The target is a cupin type-2 domain-containing protein from unclassified candidate division NC10.

Target sequence: MIVHISEVEGYEAPGELTRVLRFLVDAERTNMRKLTAVMLELEPGQKTHVASHPAEEIYIILEGHPLVRVGDEERTVGPETVLAIASNEPHQISAPEDKVRCFTVASDPPLVVEARRSWKRVK

Starting minibinder sequence: MEVSDEELDEVFRLAKELVKKMFPGAYEEYEEYLDELPRDPEVRKQFRRLVEMIKRIGNLSKRQIARALVSYMIEAAKELRRRRAQ

Predicted starting complex, target first:
Amino acid sequence: MIVHISEVEGYEAPGELTRVLRFLVDAERTNMRKLTAVMLELEPGQKTHVASHPAEEIYIILEGHPLVRVGDEERTVGPETVLAIASNEPHQISAPEDKVRCFTVASDPPLVVEARRSWKRVK
Amino acid sequence: MEVSDEELDEVFRLAKELVKKMFPGAYEEYEEYLDELPRDPEVRKQFRRLVEMIKRIGNLSKRQIARALVSYMIEAAKELRRRRAQ
């Protein structure tokens, strides 16, 4: 599968910490079972919840200047920054001043792959 | 410093409530295993360590700590089910 990110519809996560996810690579559309790729989009002022889970993740910041927290590290970073998130390592990304786009890869399908079925779709 | 058993039990309870609200399908499928997690010695030990790590990130409410562990709860329940199927 070859796809431009703009071709993939987004899903708006409901609740107090809303954000947009674009499921770029998942087991529903591909034969890939071990890796999932998701674009995370945060408008200024938005943030993710703090998360900890067995799946390992790699994040690459494509746009913006997020405040990122991984384990005991906390930094404001810019584009082309890579985050390595080990199994169960607590992590959070915030967009304190500008829009953030973050490409993520996870070692297992995240729970949001199943949960999105009830979420609002966005362009 | 060290998370008390009472605090840990409250975080387990809040996380289970969040699983029910956020992932009702998974809650229905794994409810009995989710109920067992607080009494499984290995899960309880790991959960305590994770709560301690999450608390170092900042001033998080018990609900925010529980929210951080929703995915862990579901995966731990799935693993408990797999062990019993052997």
């Amino acid at each position: 599968m070859i796809v431009h990110i703009s071709e993939v519809e987004g899903y708006e996560a409901p609740g107090e910490l809303t954000r947009v996810l674009r499921f770029l690579v998942d087991a529903e559309r591909t034969n890939m079972r071990k890796l999932t790729a998701v674009m995370l989009e945060l408008e200024p002022g938005q943030k993710t919840h703090v998360a900890s889970h067995p799946a390992e993740e790699i994040y690459i910041i494509l746009e913006g200047h997020p405040l990122v927290r991984v384990g005991d590290e906390e930094r404001t970073v810019g584009p082309e920054t890579v985050l390595a998130i080990a199994s169960n390592e607590p992590h959070q990304i915030s967009a304190p001043e500008d829009k953030v786009r973050c490409f993520t890869v996870a070692s297992d399908p995240p729970l949001v792959v199943e949960a999105r079925r009830s979420w609002k779709r966005v362009k | 410093m060290e998370v008390s058993d009472e605090e840990l039990d409250e975080v387990f309870r809040l996380a289970k409530e969040l699983v029910k609200k956020m992932f009702p399908g998974a809650y229905e499928e794994y409810e009995e295993y989710l109920d067992e997690l607080p009494r499984d010695p290995e899960v309880r030990k790991q959960f305590r360590r994770l709560v301690e790590m999450i608390k170092r990130i900042g001033n998080l409410s018990k609900r925010q700590i529980a929210r951080a562990l929703v995915s862990y709860m579901i995966e731990a329940a799935k693993e408990l089910r797999r062990r019993r199927a052997q």

Nothing here is measured in a lab: the structures are computed, and each effect is judged from the predicted interface.

## Mutant 1: Gln46→Asn

Problem: Is the predicted effect of Gln46→Asn on affinity positive, negative, or null?

Solution: Roughly null. Gln46, in the binder's third helix, only grazes target Asn88, so shortening it may sacrifice little, although the mutant cannot be placed reliably on the target. The starting design remains the incumbent.

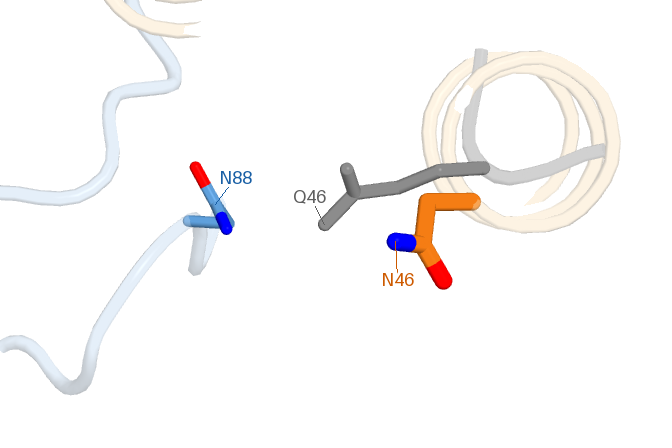
Gln46→Asn beside target Asn88, with the old side chain gray, the new one orange and the target blue. Here and below, any dashes link polar atoms that lie close in one sampled model; the text follows the consensus of the predictions, so the two can differ.

## Mutant 2: Ser71→Val

Problem: Does Ser71→Val improve predicted binding, or is it a liability?

Solution: It's a liability. Ser71, in the binder's fourth helix, rests against target His53. With valine, no dependable pose emerges, perhaps because a branched side chain crowds this spot as the binder now sits. We keep serine.

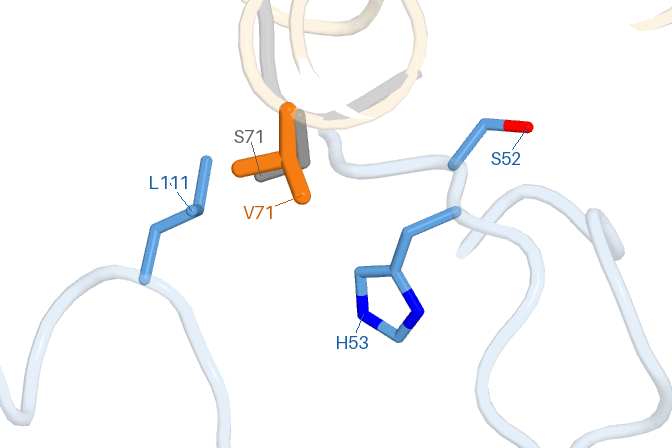
Ser71→Val overlaid on the incumbent's pose, with target Ser52, His53 and Leu111.

## Mutant 3: Ser71→Leu

Problem: Is the Ser71→Leu mutant expected to enhance binding to the target?

Solution: No, it reduces predicted binding. Leucine branches farther from the backbone than valine, yet serine's contact with target His53 again gives way to an uncertain complex. The incumbent stands.

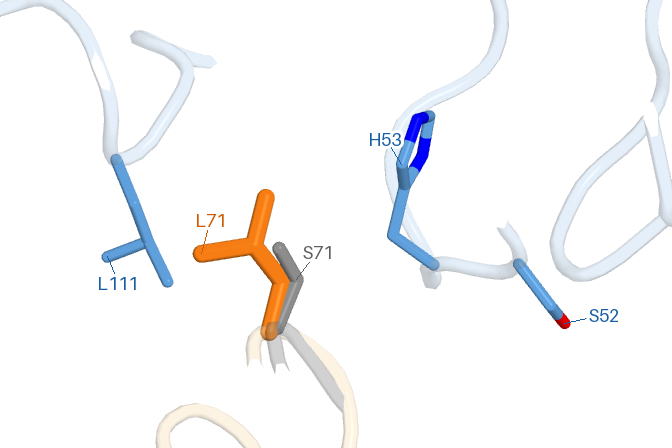
Ser71→Leu overlaid on the incumbent's pose, with target Ser52, His53 and Leu111.

## Mutant 4: Ser71→Ile

Problem: Does Ser71→Ile cost us anything in modelled binding?

Solution: Yes, modelled binding weakens, and serine stays. Isoleucine also leaves the binder's placement unresolved, suggesting that the present arrangement accepts aliphatic bulk poorly beside target His53.

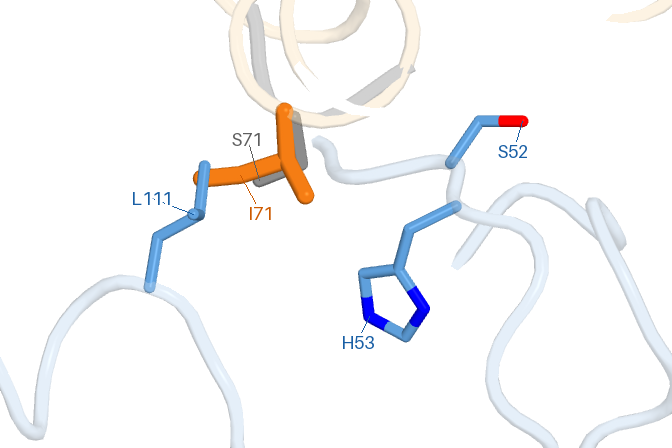
Ser71→Ile overlaid on the incumbent's pose, with target Ser52, His53 and Leu111.

## Mutant 5: Gln46→Lys

Problem: Is Gln46→Lys harmful or helpful to the predicted complex?

Solution: Neither; it is roughly neutral. The glutamine brushes target Asn88, which is uncharged and offers lysine no salt bridge. The mutant's pose is too doubtful to show what lysine does, and the incumbent stays.

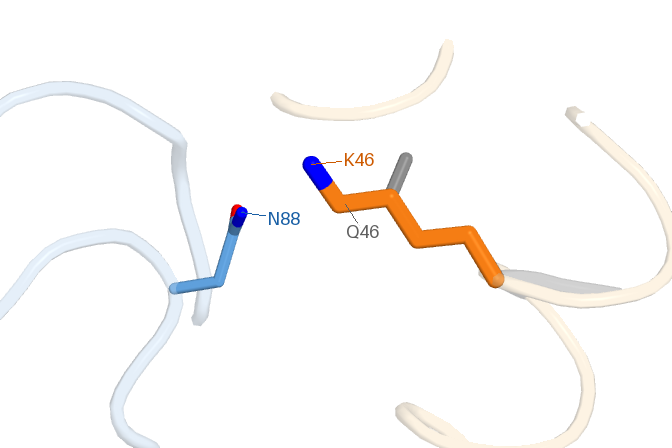
Gln46→Lys beside target Asn88.

## Mutant 6: Ala68→Ile

Problem: Is the computed effect of Ala68→Ile on affinity positive, negative, or null?

Solution: Negative. Ala68, in the binder's fourth helix, lies against target Val50 and forms a backbone-to-backbone hydrogen bond with target Ser52. So close an approach probably leaves little room for isoleucine, which yields no trustworthy pose. We keep alanine.

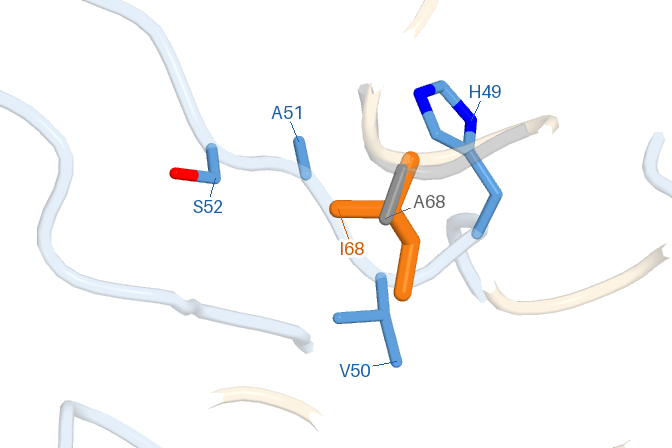
Ala68→Ile overlaid on the incumbent's pose, with target His49, Val50, Ala51 and Ser52.

## Mutant 7: Ile57→Thr/Arg67→Tyr

Problem: Does Ile57→Thr/Arg67→Tyr improve predicted binding, or is it a liability?

Solution: It improves predicted binding and becomes the incumbent. In the binder's third helix, Ile57 touches target Val50 and Pro90; the smaller, polar threonine keeps Pro90 and gains a backbone hydrogen bond with target Arg69. In the fourth helix, Arg67 hydrogen-bonds to target His49 but sits near the like charge of target Arg19. Tyrosine removes that likely repulsion, lies against target Glu16, Leu17 and His49, and hydrogen-bonds to Glu16.

The binder also shifts. Its Met22 gains a backbone hydrogen bond with target Trp119, and its Phe23 reaches target Glu114 and Trp119, while its Ile54 and Glu75 leave target Pro90 and Pro54, respectively. The changes arrive together, so neither takes the credit alone.

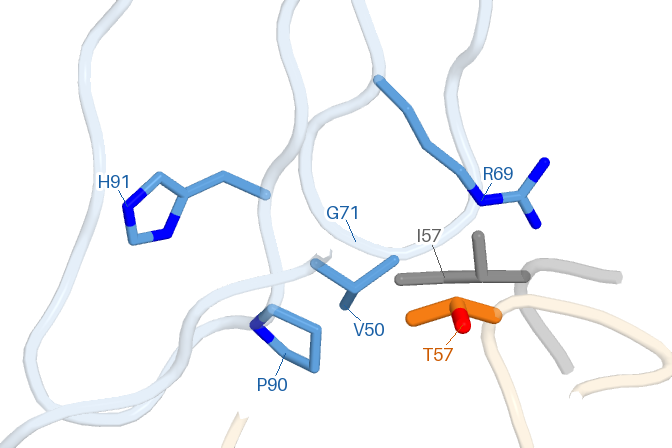
Ile57→Thr among target Val50, Arg69, Gly71 and Pro90.

## Mutant 8: Glu75→Asn

Problem: Is the Glu75→Asn mutant expected to enhance binding?

Solution: No, it reduces predicted binding. Glu75, in the binder's fourth helix, scarcely reaches target Leu111, whereas the shorter, neutral asparagine settles against target Pro54. These contacts do not explain the loss. Glutamate stays.

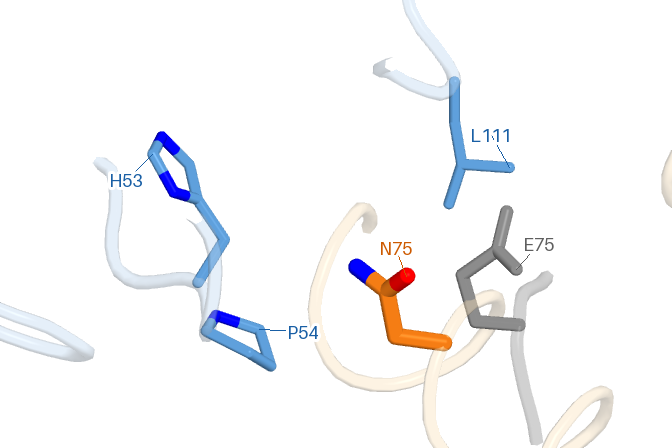
Glu75→Asn with target His53, Pro54 and Leu111.

## Mutant 9: Phe23→Ser

Problem: Does Phe23→Ser cost us anything in modelled binding?

Solution: Yes, a great deal. From a binder loop, Phe23 nestles among target Leu111, Glu114, Ala115 and Trp119. Serine presumably cannot cover this largely nonpolar patch, and the mutant finds no convincing placement. We keep the ring.

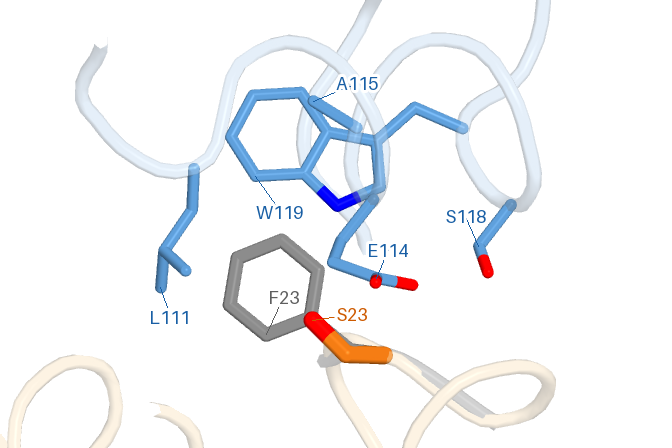
Phe23→Ser overlaid on the incumbent's pose, with target Leu111, Glu114, Ala115 and Trp119.

## Mutant 10: Leu60→Gln

Problem: Is Leu60→Gln harmful or helpful to the predicted complex?

Solution: Very harmful. Leu60, in the loop between the binder's third and fourth helices, covers target Val50. A polar amide is probably a poor partner for that hydrocarbon, and the pose becomes uncertain. Leucine stays.

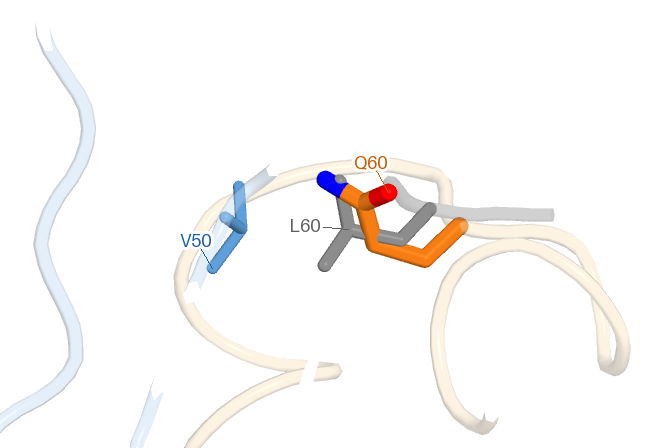
Leu60→Gln beside target Val50.

## Mutant 11: Arg63→Leu

Problem: Is the predicted effect of Arg63→Leu on affinity positive, negative, or null?

Solution: Strongly negative. Arg63, in the binder's fourth helix, forms a salt bridge with target Glu16. Leucine has no charge to offer and gives no reliable complex, suggesting that the pairing matters. The incumbent stands.

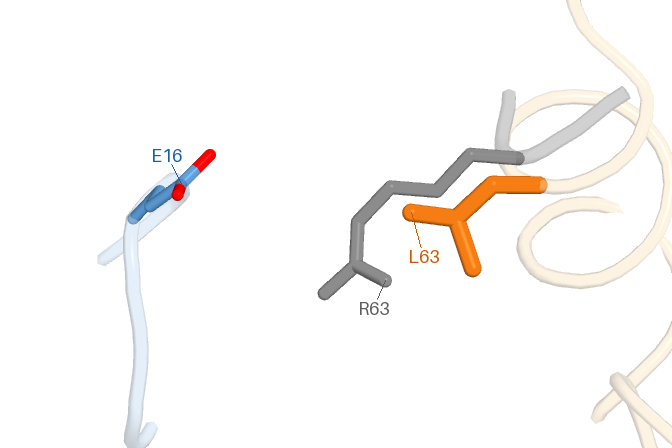
Arg63→Leu beside target Glu16.

## Mutant 12: Ala68→Asn

Problem: Does Ala68→Asn improve modelled binding, or is it a liability?

Solution: It's a severe liability. Binder Ala68 still sits against target Val50, and asparagine leaves the pose in doubt. With both a polar and a nonpolar replacement faring poorly, size is the likely problem. We retain alanine.

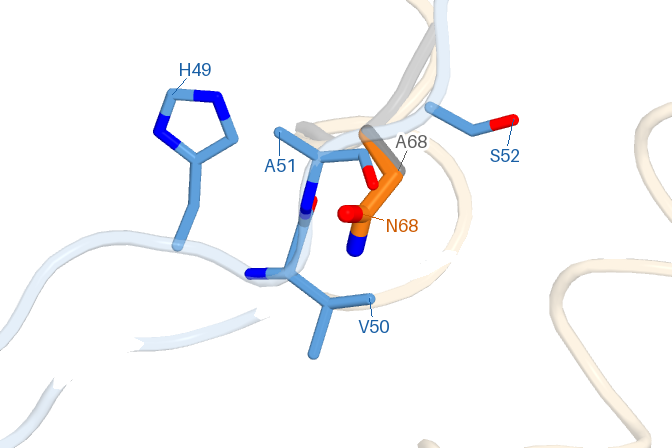
Ala68→Asn overlaid on the incumbent's pose, with target His49, Val50, Ala51 and Ser52.

## Mutant 13: Arg56→Lys

Problem: Is the Arg56→Lys mutant expected to enhance binding?

Solution: No, predicted binding is essentially unaltered. Arg56, in the binder's third helix, has a salt bridge with target Asp72 in the starting design but only skims it in the incumbent. Lysine makes no lasting contact, so apparently little is at stake. Arginine stays.

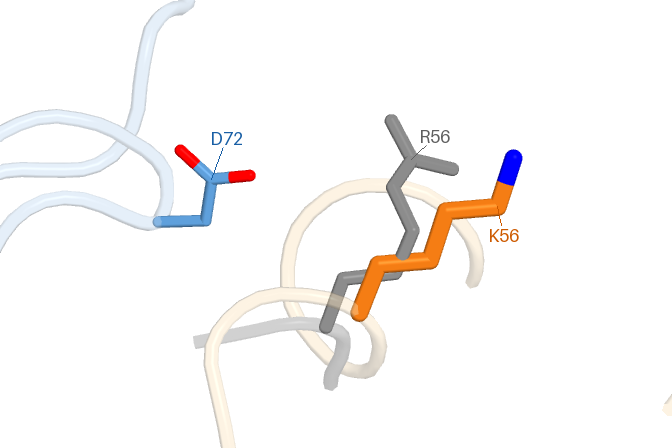
Arg56→Lys beside target Asp72.

## Mutant 14: Ser71→Leu

Problem: Does Ser71→Leu, made in the present incumbent, cost us anything in predicted binding?

Solution: No, it gains predicted binding and is carried forward. Binder Ser71 now touches target Leu111, and leucine spans both that residue and target His53. Binder Met22 and Gln64 gain contacts with target His49 and Val50, respectively, and binder Tyr72 hydrogen-bonds to target Ser52, which binder Ile54 no longer touches.

The same change hurts the starting design. Plausibly, the shift accompanying Ile57→Thr/Arg67→Tyr makes room for a larger side chain.

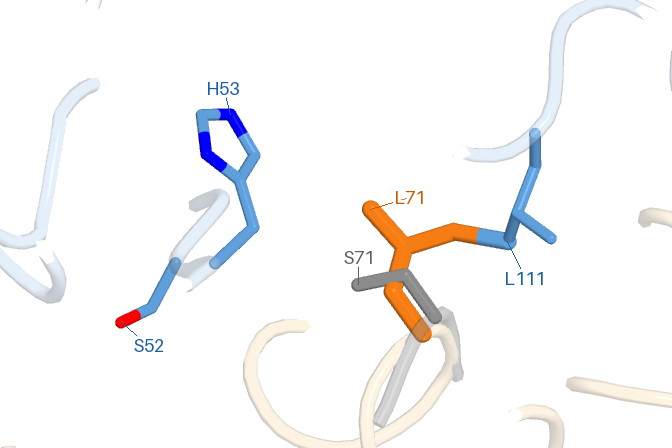
Ser71→Leu with target Ser52, His53 and Leu111.

## Mutant 15: Ala26→Glu/Tyr67→Phe

Problem: Is Ala26→Glu/Tyr67→Phe harmful or helpful to the predicted complex?

Solution: Very harmful, and we keep neither change. Ala26, in the binder's second helix, touches target Glu114, which a new glutamate might repel. Phenylalanine lacks the hydroxyl available to binder Tyr67 for its hydrogen bond with target Glu16. No clear pose emerges, and either change, or both, could be responsible.

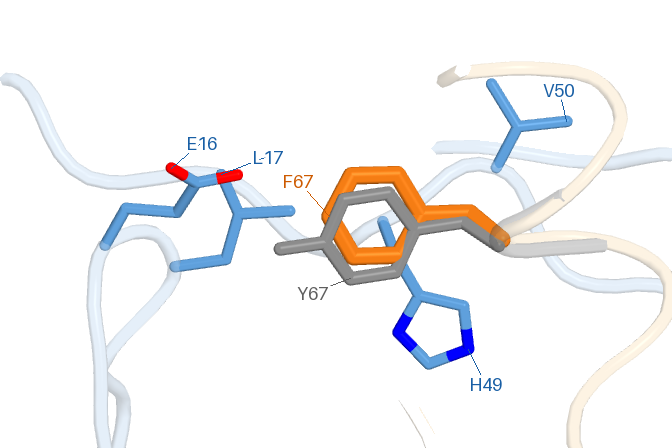
Tyr67→Phe overlaid on the incumbent's pose, with target Glu16, Leu17, His49 and Val50.

## Mutant 16: Gly25→Tyr/Leu71→Ser

Problem: Is the computed effect of Gly25→Tyr/Leu71→Ser on affinity positive, negative, or null?

Solution: Negative, so the incumbent stands. Gly25, in the binder's second helix, makes backbone hydrogen bonds with target Arg117 and Ser118; tyrosine merely leans on Arg117. Serine at binder position 71 keeps target Leu111 but loses His53, and the contacts recently gained by binder Met22, Gln64 and Tyr72 disappear. Undoing the leucine could explain the decline, leaving tyrosine's own effect uncertain.

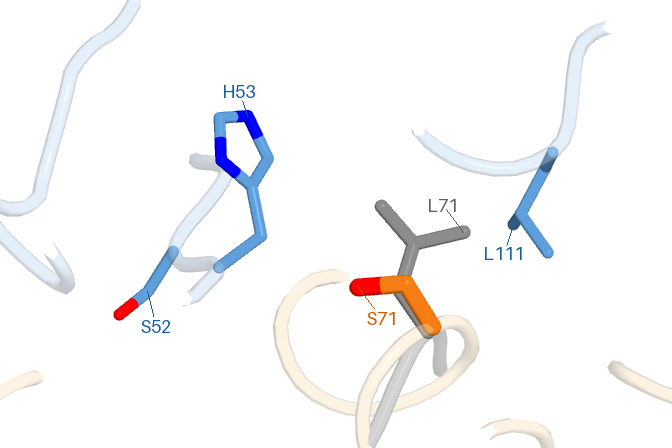
Leu71→Ser with target Ser52, His53 and Leu111.

## Mutant 17: Thr57→Gln

Problem: Does Thr57→Gln improve predicted binding, or is it a liability?

Solution: It's a liability. Binder Thr57 fits against target Gly71 and Pro90 and has a backbone hydrogen bond with target Arg69. Glutamine touches Arg69 and Pro90 but loses that bond and the Gly71 contact, perhaps because it is too long. Threonine stays.

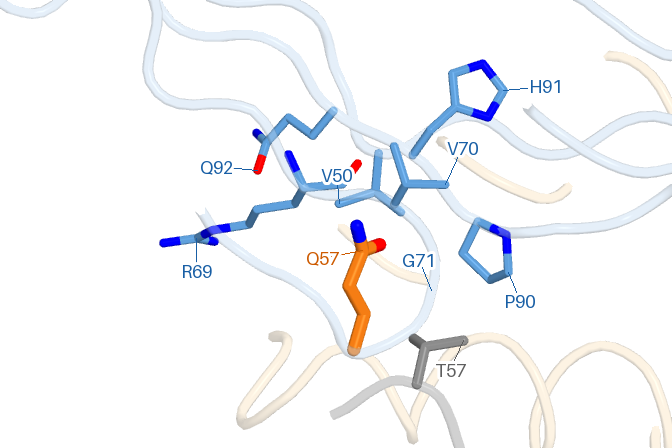
Thr57→Gln among target Val50, Arg69, Gly71 and Pro90.

## Mutant 18: Gln46→Asn

Problem: Is Gln46→Asn, made in the present incumbent, expected to enhance binding?

Solution: No, it sharply reduces predicted binding, despite being about neutral in the starting design. Binder Gln46 now has no persistent target contact and the mutant has no dependable pose, so contacts offer no explanation. We keep glutamine.

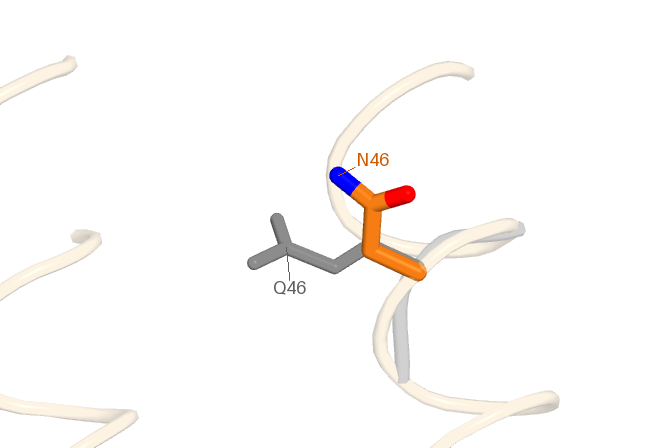
Gln46→Asn overlaid on the incumbent's pose, with no target residue near enough to draw.

## Mutant 19: Leu71→Phe

Problem: Does Leu71→Phe cost us anything in modelled binding?

Solution: No, modelled binding gains greatly, and this mutant becomes the incumbent. Phenylalanine keeps leucine's contacts with target His53 and Leu111 and adds target Pro54 and Pro110. Aromatic rings pair well with proline and histidine rings, so the broad, flat side chain probably fills this site more completely.

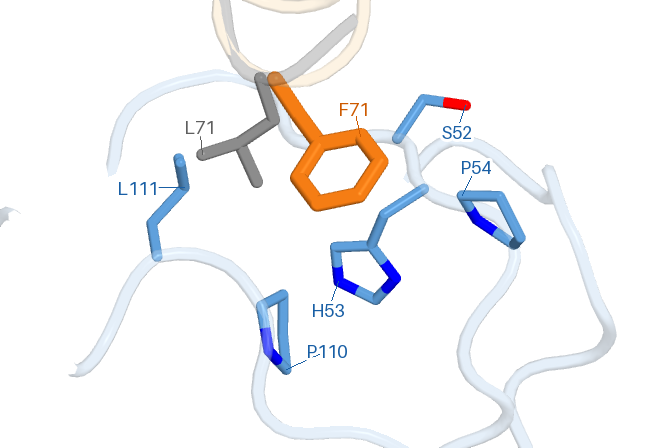
Leu71→Phe among target His53, Pro54, Pro110 and Leu111.

## What the predictions favor

The best design overall carries Ile57→Thr/Arg67→Tyr/Ser71→Phe. Its interface is confidently modelled, and it is predicted to bind far better than the starting design.

Final sequence: MEVSDEELDEVFRLAKELVKKMFPGAYEEYEEYLDELPRDPEVRKQFRRLVEMIKRTGNLSKRQIAYALVFYMIEAAKELRRRRAQ

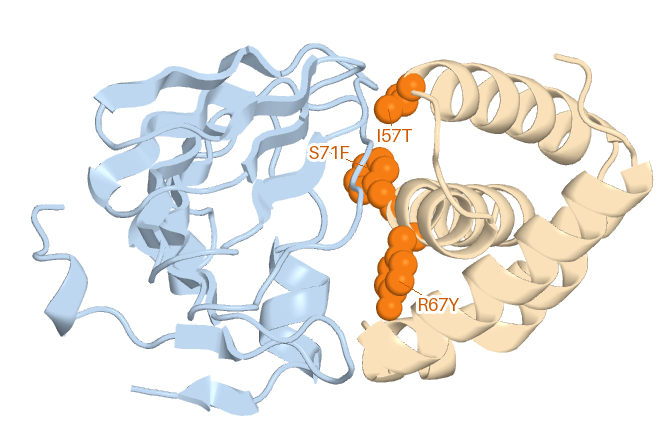
The final complex, with the target pale blue, the binder pale orange and the side chains that differ from the start as orange spheres.

The predictions favor nonpolar cover at several sites. Binder Phe71 meets target His53, Pro54, Pro110 and Leu111, binder Phe23 occupies the patch around target Leu111, Ala115 and Trp119, and binder Leu60 covers target Val50. Close approaches seem to need compact side chains: alanine at binder position 68, and threonine rather than glutamine at 57.

Among polar contacts, they favor a positive charge at binder position 63, facing target Glu16. Binder Tyr67 hydrogen-bonds to the same glutamate, though its contribution is never isolated. The final model also has binder Tyr72 hydrogen-bonding to target Ser52 and Asn88, and salt bridges from binder Glu29 and Lys78 to target Arg117 and Glu114, respectively; none of these is tested directly.

The predictions argue against polar replacements at binder positions 23 and 60, bulk at 68, loss of charge at 63 and, for unclear reasons, asparagine at 75 or, in the later design, at 46. They favor a large hydrophobic residue at 71 only once Thr57 and Tyr67 are in place, so the side chain this target prefers appears to depend on how the binder sits against it.